# Covering a greasy strand with charged edges: substitutions in a minibinder against a GINS family protein

The target here is a DNA replication complex GINS family protein from Nanoarchaeota, and the site poses a mixed chemical problem. An exposed strand rich in isoleucine and valine offers both greasy side chains and free backbone groups. Around it lie lysines, acids, a tyrosine and a phenylalanine. A binder has to bury the greasy part without leaving the charged part unanswered.

The structures and the outcomes below were all computed; nobody measured binding, so whether any of these designs really binds is unknown.

Target sequence: MTNNLIEDLFSTLNFEKKQDIIKPKKLPENFFKKISEEIRKLKKQIEKSDPNSEETQKLKDNLNQIKILLREIMLIRLKKIIECIILQNKENIELIEEKDLEDEEKTIYKILNKAISVYIKDIIKNLLEGEYPNEDALLNILSDESIIKRKVKDKKIIIITAESLPKILAPGGKTYGPFHYNDIVILQNSIAEKLTKGKQSVAEEI

The binder is an 81-residue minibinder with three helices and two strands.

Starting binder, the first reference: MSEEEEVEELVEALAEFIRRRRRRGGRDLRSRRVRRALRKFARIFPDSGFIIIRISGDDVQVTAENPADQAEILAALAKLA

Predicted starting complex, target first:
């Protein structure tokens, strides 16, 4: 199990290093997340193990190797992402699609893409025209909520308008509530929409 | 702004909401300041799938999916007392 993972990491790293391909390789679904879960399992296994045994030392060595390989893979891929962003803006082409990135790479891609685009369009362009750059252009990126949003946009804020609501069982076995009149509730969009929409709504969006 | 400052800002917005509710008989739940504070609140506690804030007279009850989030919210609210 762990040896197969280390082999997969070596194979991935070698591909990213050896090929003269400017784009990061599309990885299997949830690749980084699965590796992080294995790291968590190994850490717990080491905690429960005899610290003086050969088996514990092998677990520690495997853990360290996985961490080193993952770090190298992620850094090489980040370099490729940055280079692609520069080329995309320089040549006005599309090289990277967000669907080809791991989830953990999508946010940094959006931030860098916007920042580098602004740098080229407003800073470099103005200097080449003999003009002063717009000093606030890059700072305005920091206030752009479309770039610097967490998964919070998957949630809504509602207020309960019905006198009471019993517990709601949702798909996946999660329960919500019970709720009372004037409760302010922060919960995921799908559940919030069920409560705010319909013939006789029981909540309103704030 | 630090996480502590954001929690304190939220707690102050909730306190103002409670004071307004006492004066106005509890009708102005949609003020722009309260909505802005509640959106910041959701950003601070992304690991709770739901958070319920129940205001009953002077009492504020908070239920969060993550118990650590609930404890942090309640500790911040206690600073207003």
């Amino acid at each position: 199990m762990t040896n197969n993972l280390i082999e997969d990491l070596f194979s991935t790293l070698n591909f990213e290093k050896k090929q003269d391909i400017i784009k990061p390789k599309k990885l299997p679904e949830n690749f980084f997340k699965k590796i992080s879960e294995e790291i968590r399992k190994l850490k717990k296994q080491i905690e429960k193990s005899d610290p003086n045994s050969e088996e514990t030392q092998k677990l520690k060595d495997n853990l360290n190797q996985i961490k080193i390989l993952l770090r190298e893979i992620m850094l090489i891929r980040l370099k490729k992402i940055i280079e692609c962003i520069i080329l995309q803006n320089k040549e006005n082409i599309e090289l990277i699609e967000e669907k080809d990135l791991e989830d953990e790479e999508k946010t940094i891609y959006k931030i860098l893409n916007k920042a580098i685009s602004v740098y080229i369009k407003d800073i470099i362009k103005n200097l080449l025209e003999g003009e002063y750059p717009n000093e606030d252009a890059l700072l305005n990126i920091l206030s752009d909520e479309s770039i610097i949003k967490r998964k919070v946009k998957d949630k809504k804020i509602i207020i309960i308008t019905a006198e009471s609501l019993p517990k709601i069982l949702a798909p996946g076995g999660k329960t919500y509530g019970p709720f009372h009149y004037n409760d302010i509730v922060i919960l995921q969009n799908s559940i919030a929409e069920k409560l705010t929409k319909g013939k006789q709504s029981v909540a309103e969006e704030i | 702004m630090s996480e502590e400052e954001e929690v304190e800002e939220l707690v102050e917005a909730l306190a103002e909401f409670i004071r307004r509710r006492r004066r106005r008989g509890g009708r102005d739940l949609r003020s722009r300041r309260v909505r802005r504070a509640l959106r910041k609140f959701a950003r601070i506690f992304p690991d709770s799938g739901f958070i319920i804030i129940r205001i009953s007279g002077d009492d504020v009850q908070v239920t969060a999916e993550n118990p650590a989030d609930q404890a942090e919210i309640l500790a911040a609210l206690a600073k207003l007392a």

In the starting model, binder strand 1 paired with the target strand through the backbones of I51 and I53, which met target I186 and I184. Binder F17, L38, F41 and A42 covered the greasy surface from the helices. R43 faced target E145, R54 faced D183, and E65 faced K174. Each mutant was compared with the current reference, and replaced it only if predicted to be better.

## G49->N and I52->Q

With G49->N and I52->Q made together, binding was predicted to go up, and this mutant became the reference. I52, on strand 1, had packed on target F179, D183 and V185. Q52 kept the F179 contact and added hydrogen bonds to D183 and to the backbone of P178. A polar side chain probably suited this partly polar spot better than isoleucine. N49, in the loop before the strand, touched the target as lightly as glycine had, so its share is unclear.

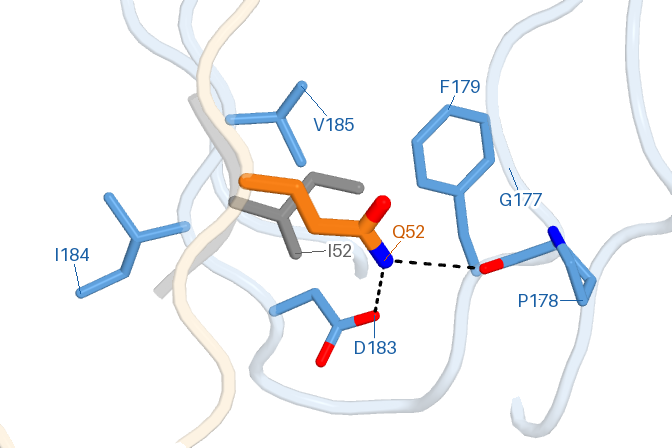
Close-up of I52->Q, with the old side chain in gray, the new one in orange and target residues including P178, F179 and D183 in blue. In every panel, a dashed line is a polar contact in that particular model; only those that persist from model to model count as bonds in the text.

## L14->Y and F50->I

If L14->Y and F50->I were made, the binder was predicted to bind the target far worse, so the reference stayed. F50, at the start of strand 1, had packed on target Y176, F179, V185 and L187, while L14 on helix 1 only grazed I184. The mutant gave no trustworthy interface, so there are no new contacts to read. Isoleucine is smaller than phenylalanine and not aromatic, which may have cost cover over Y176 and F179, but the pair was not separated.

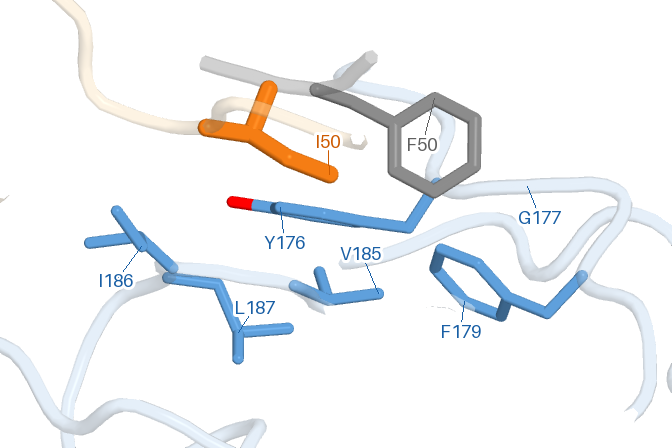
Close-up of F50->I near target residues Y176, F179, V185 and L187.

## F41->L and F50->L

The mutant with F41->L and F50->L was a weaker predicted binder than the reference, which was kept. On helix 2, L41 still packed on target I186, just as F41 had. L50 held on to Y176 but lost F179, V185 and L187. Binder L38 and R39 picked up contacts with I157, which evidently did not make up the difference. The smaller side chain at position 50 is the likelier cause, since that is where contact was lost.

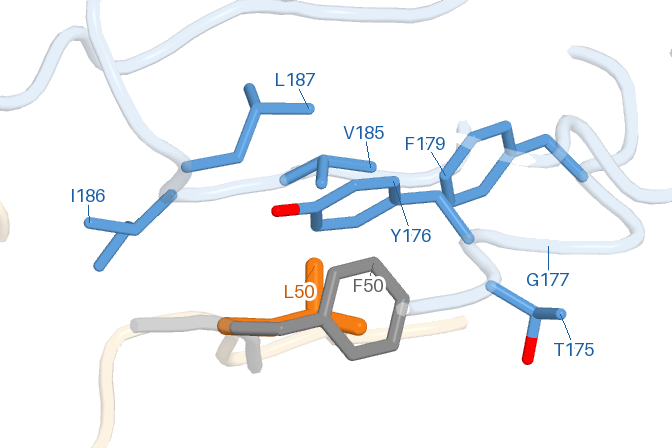
Close-up of F50->L near target residues Y176, F179, V185 and L187.

## F17->I and I51->S

The mutant carrying F17->I and I51->S was predicted to bind the target much less tightly than the reference, which did not change. F17 on helix 1 had packed on target I159 and I184. I51, in the middle of strand 1, had packed on I186 and paired with it backbone to backbone. No dependable pose came out for the mutant. Serine is small and polar, a poor replacement beside an isoleucine, though the loss of F17's aromatic ring could have contributed as much.

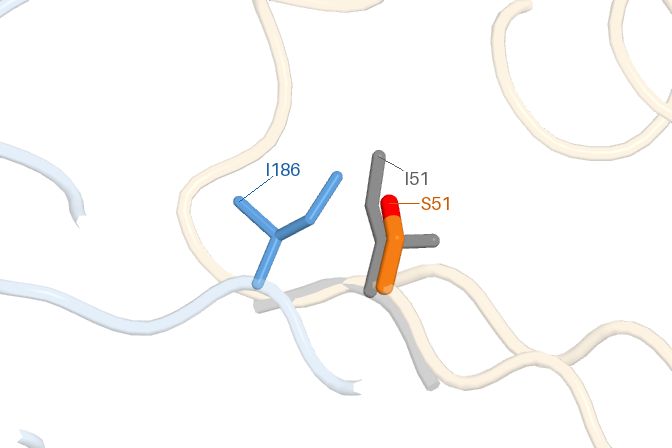
Close-up of I51->S beside target residue I186.

## G26->Y and R54->L

The modelled complex suggested that G26->Y and R54->L, versus the reference, greatly loosened binding to the target; the reference stood. R54, at the end of strand 1, had formed a salt bridge with target D183, hydrogen bonds to H180 and the backbone of P178, and packing against H180 and D183. G26, in a loop, only brushed Y181. The mutant's interface was too uncertain to interpret. Leucine cannot carry the charge that answered D183, which probably hurt, but tyrosine at position 26 was not tested alone.

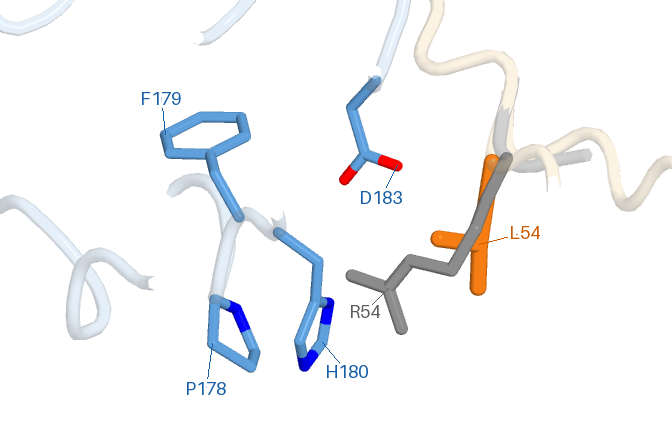
Close-up of R54->L near target residues P178, F179, H180 and D183.

## L38->D and P46->I

Given L38->D and P46->I, the model expected diminished binding, and the reference was retained. L38 on helix 2 had packed on target I206; D38 found no lasting partner. P46, in the loop before strand 1, had packed on K151 while its backbone bonded to K155. I46 packed on R150 instead. The whole pose shifted, gaining V7 on V152 and L10 on I157 but losing R35 on I206 and F41 on I186. A charged aspartate was probably a poor fit for this greasy surface.

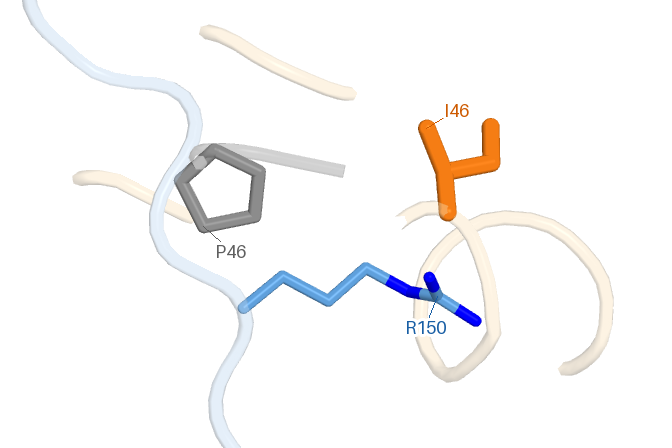
Close-up of P46->I near target residue R150, with the old binder laid onto the new pose.

## L38->G and D47->F

For L38->G with D47->F, binding was predicted to rise by a large margin, and this mutant became the new reference. G38 has no side chain to pack and merely grazed target I157 and I186. In the loop, D47 had lightly touched K151 and K155, whereas F47 packed on K151. Elsewhere, L14 now packed on I184, V34 on I206, and R43 bridged to E145, while F17 lost I184 and F41 lost I186. The added aromatic surface of F47 may explain part of the gain, but the two substitutions were never separated.

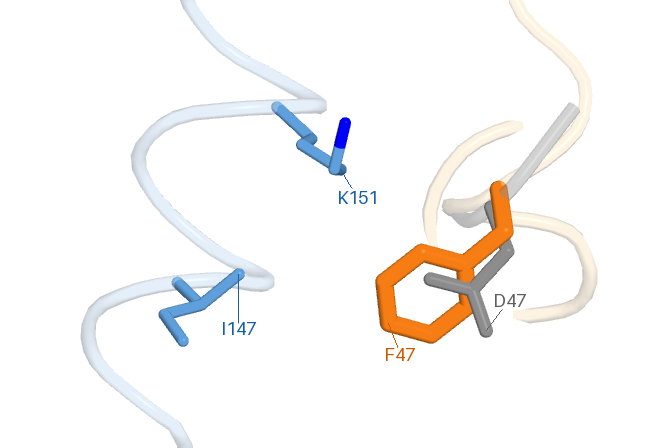
Close-up of D47->F near target residues I147 and K151, with the old binder laid onto the new pose.

## R35->K and F50->W

If R35->K and F50->W were made, the binder was predicted to bind the target far worse, leaving the reference in place. W50 still packed on target Y176 and hydrogen-bonded to the backbone of T175, but gave up F179 and V185. On helix 2, R35 had packed on I206 and bonded to its backbone; K35 only grazed that area. F47 also lost K151, and P46 lost its backbone bond to K155. Tryptophan is aromatic too, so its larger size may have been the trouble, with R35->K a second suspect.

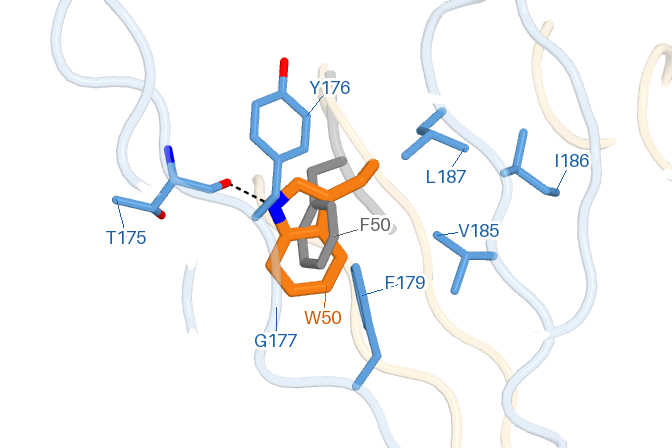
Close-up of F50->W near target residues T175, Y176, F179 and V185.

## I51->V and Q52->R

The mutant with I51->V and Q52->R was a far weaker predicted binder than the reference, which was kept. V51 retained its backbone pairing with target I186 and packed on it. R52 kept the hydrogen bond to the backbone of P178 and packed on F179 and D183, but the hydrogen bond to D183 was gone. The pose shifted and F47 came off K151. Arginine's charge should have been welcome near D183, so these contacts do not fully explain so large a drop.

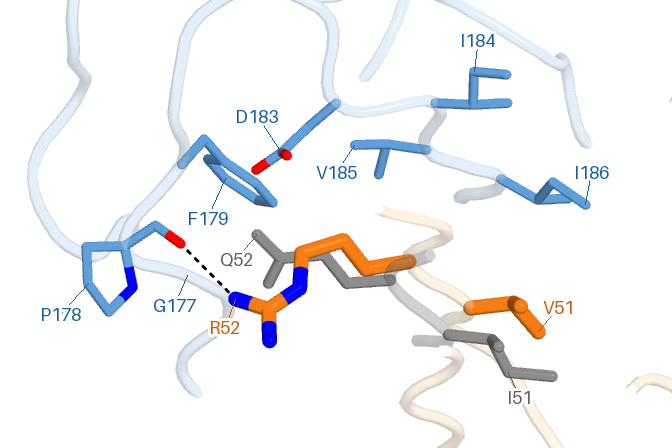
Close-up of Q52->R and I51->V near target residues P178, F179, D183 and I186.

## R43->L and N49->H

The mutant with R43->L and N49->H was predicted to bind the target much less tightly than the reference, which remained. R43 on helix 2 had formed a salt bridge with target E145 and packed on V152; L43 had no steady contact. N49 had packed on Q188, and H49 only touched its surroundings. Losing the positive charge opposite E145 is a plausible main cause, though the histidine may have added to it.

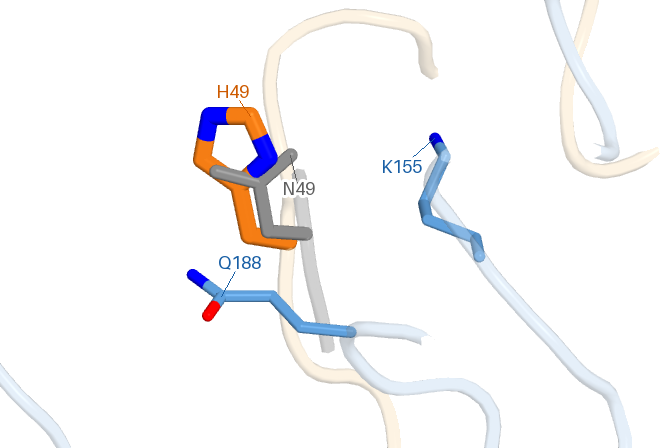
Close-up of N49->H near target residues K155 and Q188, with the old binder laid onto the new pose.

## I18->F and R30->A

The modelled complex suggested that I18->F and R30->A, versus the reference, greatly loosened binding to the target, so the reference was unchanged. Yet the contacts looked richer. On helix 1, I18 had only grazed target N182, while F18 packed on I159, N182 and I184. In the loop, A30 packed on I206, which R30 had barely reached. The contacts do not account for this result; crowding by the bulkier phenylalanine is only a possibility.

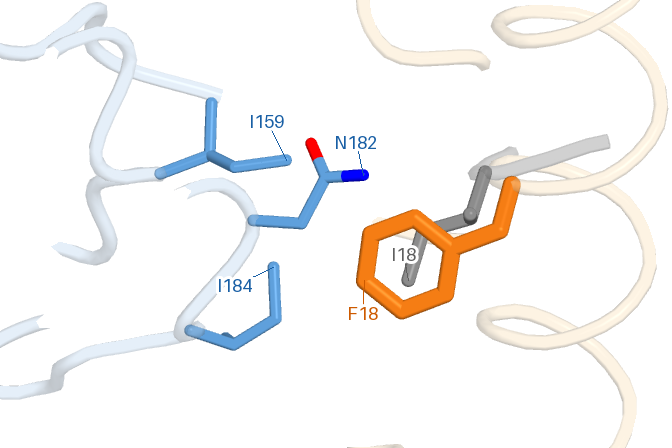
Close-up of I18->F near target residues I159, N182 and I184.

## R21->Y and D28->E

Given R21->Y and D28->E, the model expected binding to be severely diminished, and the reference held. R21, on helix 1, had packed on target I159 and hydrogen-bonded to N182. Y21 kept the packing and lost the bond. Position 28, in a loop, had no steady target contact before or after. P46, F47 and N49 also lost their packing on I148, K151 and Q188. The lost polar contact at position 21 probably mattered, but it seems small beside the size of the drop.

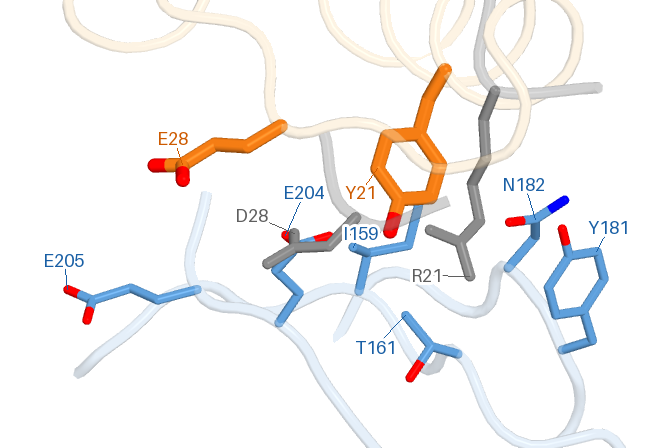
Close-up of R21->Y and D28->E near target residues I159, N182 and E204.

## D28->N and P46->S

With D28->N and P46->S, binding was predicted to go far down, and the reference stayed. S46 kept the backbone hydrogen bond to target K155 but lost the packing that P46 had made on I148. R43 also lost its salt bridge with E145. N28, like D28, did not touch the target steadily. Serine offers less greasy surface than proline, which may have contributed; any effect of position 28 would have to be indirect.

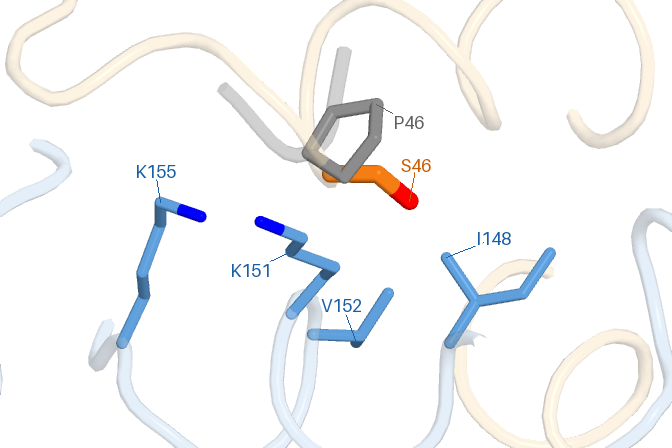
Close-up of P46->S near target residues I148, K151 and K155.

## M1->N and E65->T

If M1->N and E65->T were made, the binder was predicted to bind the target worse, so the reference was kept. E65, in a loop, had bridged to target K174, packed on it and hydrogen-bonded to Y176. T65 packed on N140 instead. Position 1 had no steady target contact in either version. Threonine carries no charge to answer K174, the likeliest reason for the drop, although P46, F47 and N49 also lost contacts.

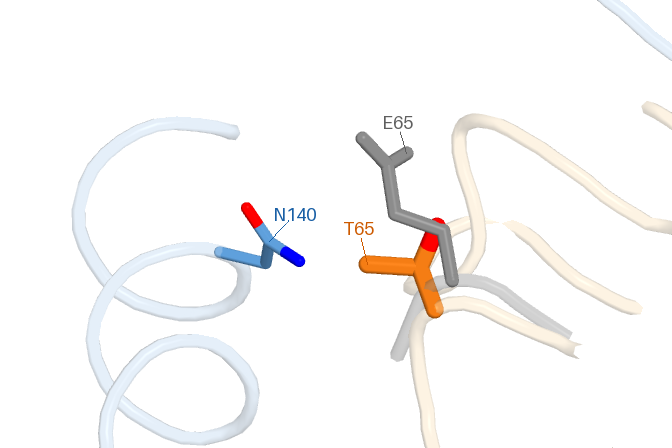
Close-up of E65->T near target residue N140, with the old binder laid onto the new pose.

## I53->F and T63->R

The mutant with I53->F and T63->R was a stronger predicted binder than the reference and took its place. F53, on strand 1, kept the backbone pairing with target I184. On strand 2, T63 had no steady contact, while R63 hydrogen-bonded to the backbone of G177. I18, V34 and F41 gained packing on I184, I157 and I186, and P46 lost I148. The longer, polar arginine probably helped by reaching the target, but F53 may share the credit.

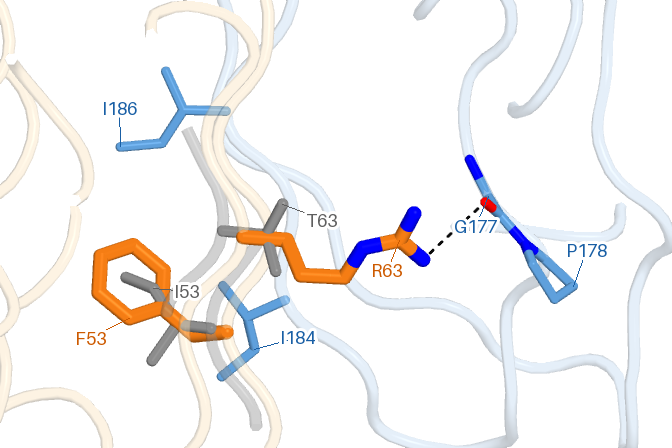
Close-up of I53->F and T63->R near target residues G177, P178, I184 and I186, with the old binder laid onto the new pose.

## A13->T and R30->P

The mutant with A13->T and R30->P was predicted to bind the target about as well as the reference, which was therefore kept. P30 packed on target I206, which R30 had only skimmed, and T13 on helix 1 made no steady contact, like A13. R43, P46 and F47 gained packing on I148, K151 and I147, while F17 lost I206 and V34 lost both I157 and I206. Those gains and losses may simply have balanced.

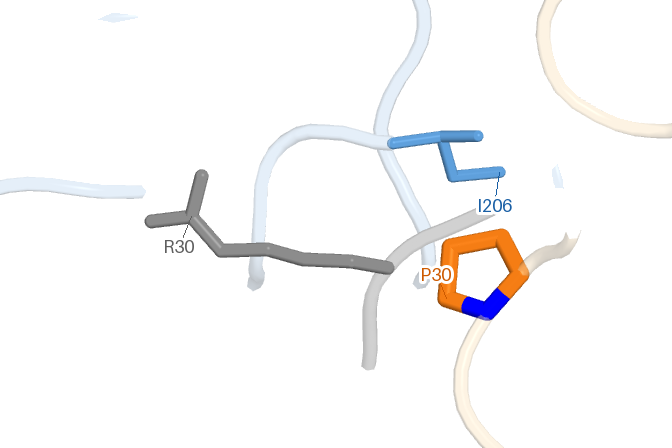
Close-up of R30->P near target residue I206.

## V34->D and N66->R

The modelled complex suggested that V34->D and N66->R, versus the reference, loosened binding to the target, and the reference stood. V34 on helix 2 had packed on target I157 and I206; D34 scarcely touched I206. In the loop, R66 formed a salt bridge with D136, where N66 had made only light contact. R30 also gained a salt bridge with E204. A charged aspartate beside two isoleucines probably cost more than the new salt bridges returned.

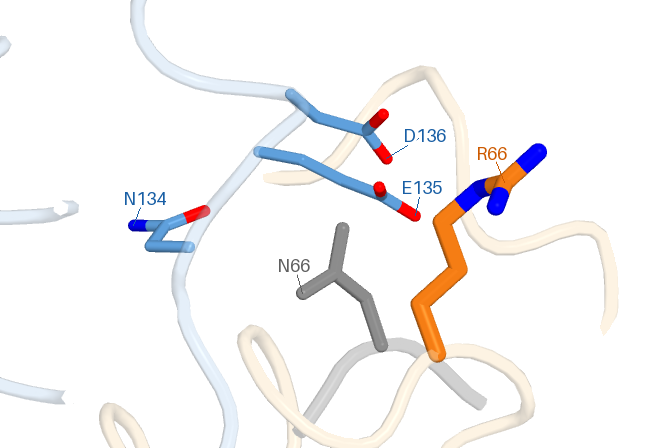
Close-up of N66->R near target residues N134, E135 and D136.

## The final design

The best design overall was the mutant that introduced I53->F and T63->R, which also carries G49->N, I52->Q, L38->G and D47->F. It was predicted to be far better than the starting binder.

Final binder: MSEEEEVEELVEALAEFIRRRRRRGGRDLRSRRVRRAGRKFARIFPFSNFIQFRISGDDVQVRAENPADQAEILAALAKLA

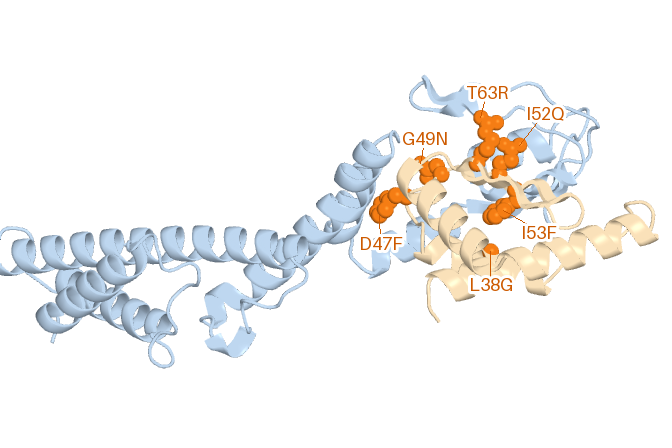
The whole final complex, with the target in pale blue, the binder in pale orange and the side chains that differ from the start as orange spheres.

## What this target wants from a binder

The predictions favor a strand that pairs with target I184 and I186, flanked by greasy side chains and finished with well-placed charges. Position 50 gave the most consistent lesson: phenylalanine packed on Y176, F179 and V185, and isoleucine, leucine and tryptophan all came with predicted losses, though always alongside another substitution. Isoleucine is the safer choice at position 51, where serine and valine both appeared in much weaker mutants.

Position 52 favored glutamine, which suits the polar surroundings of P178 and D183, over isoleucine or arginine. At the edges, the predictions favor keeping arginine at 43 and 54 to face the acids E145 and D183, and glutamate at 65 to face K174. Arginine at 21 and 63 also supplied useful polar contacts.

Helix 2 wants a greasy residue at 34, and aspartate did poorly at both 34 and 38. Glycine was accepted at 38 alongside phenylalanine at 47, which covers K151. Proline is the better-supported residue at 46. Position 30 seems tolerant, since proline there cost nothing overall.

Two cautions remain. More contact did not always mean better predicted binding, as I18->F showed. And binder E72 still sits near target D122, a pairing of like charges that no mutant addressed.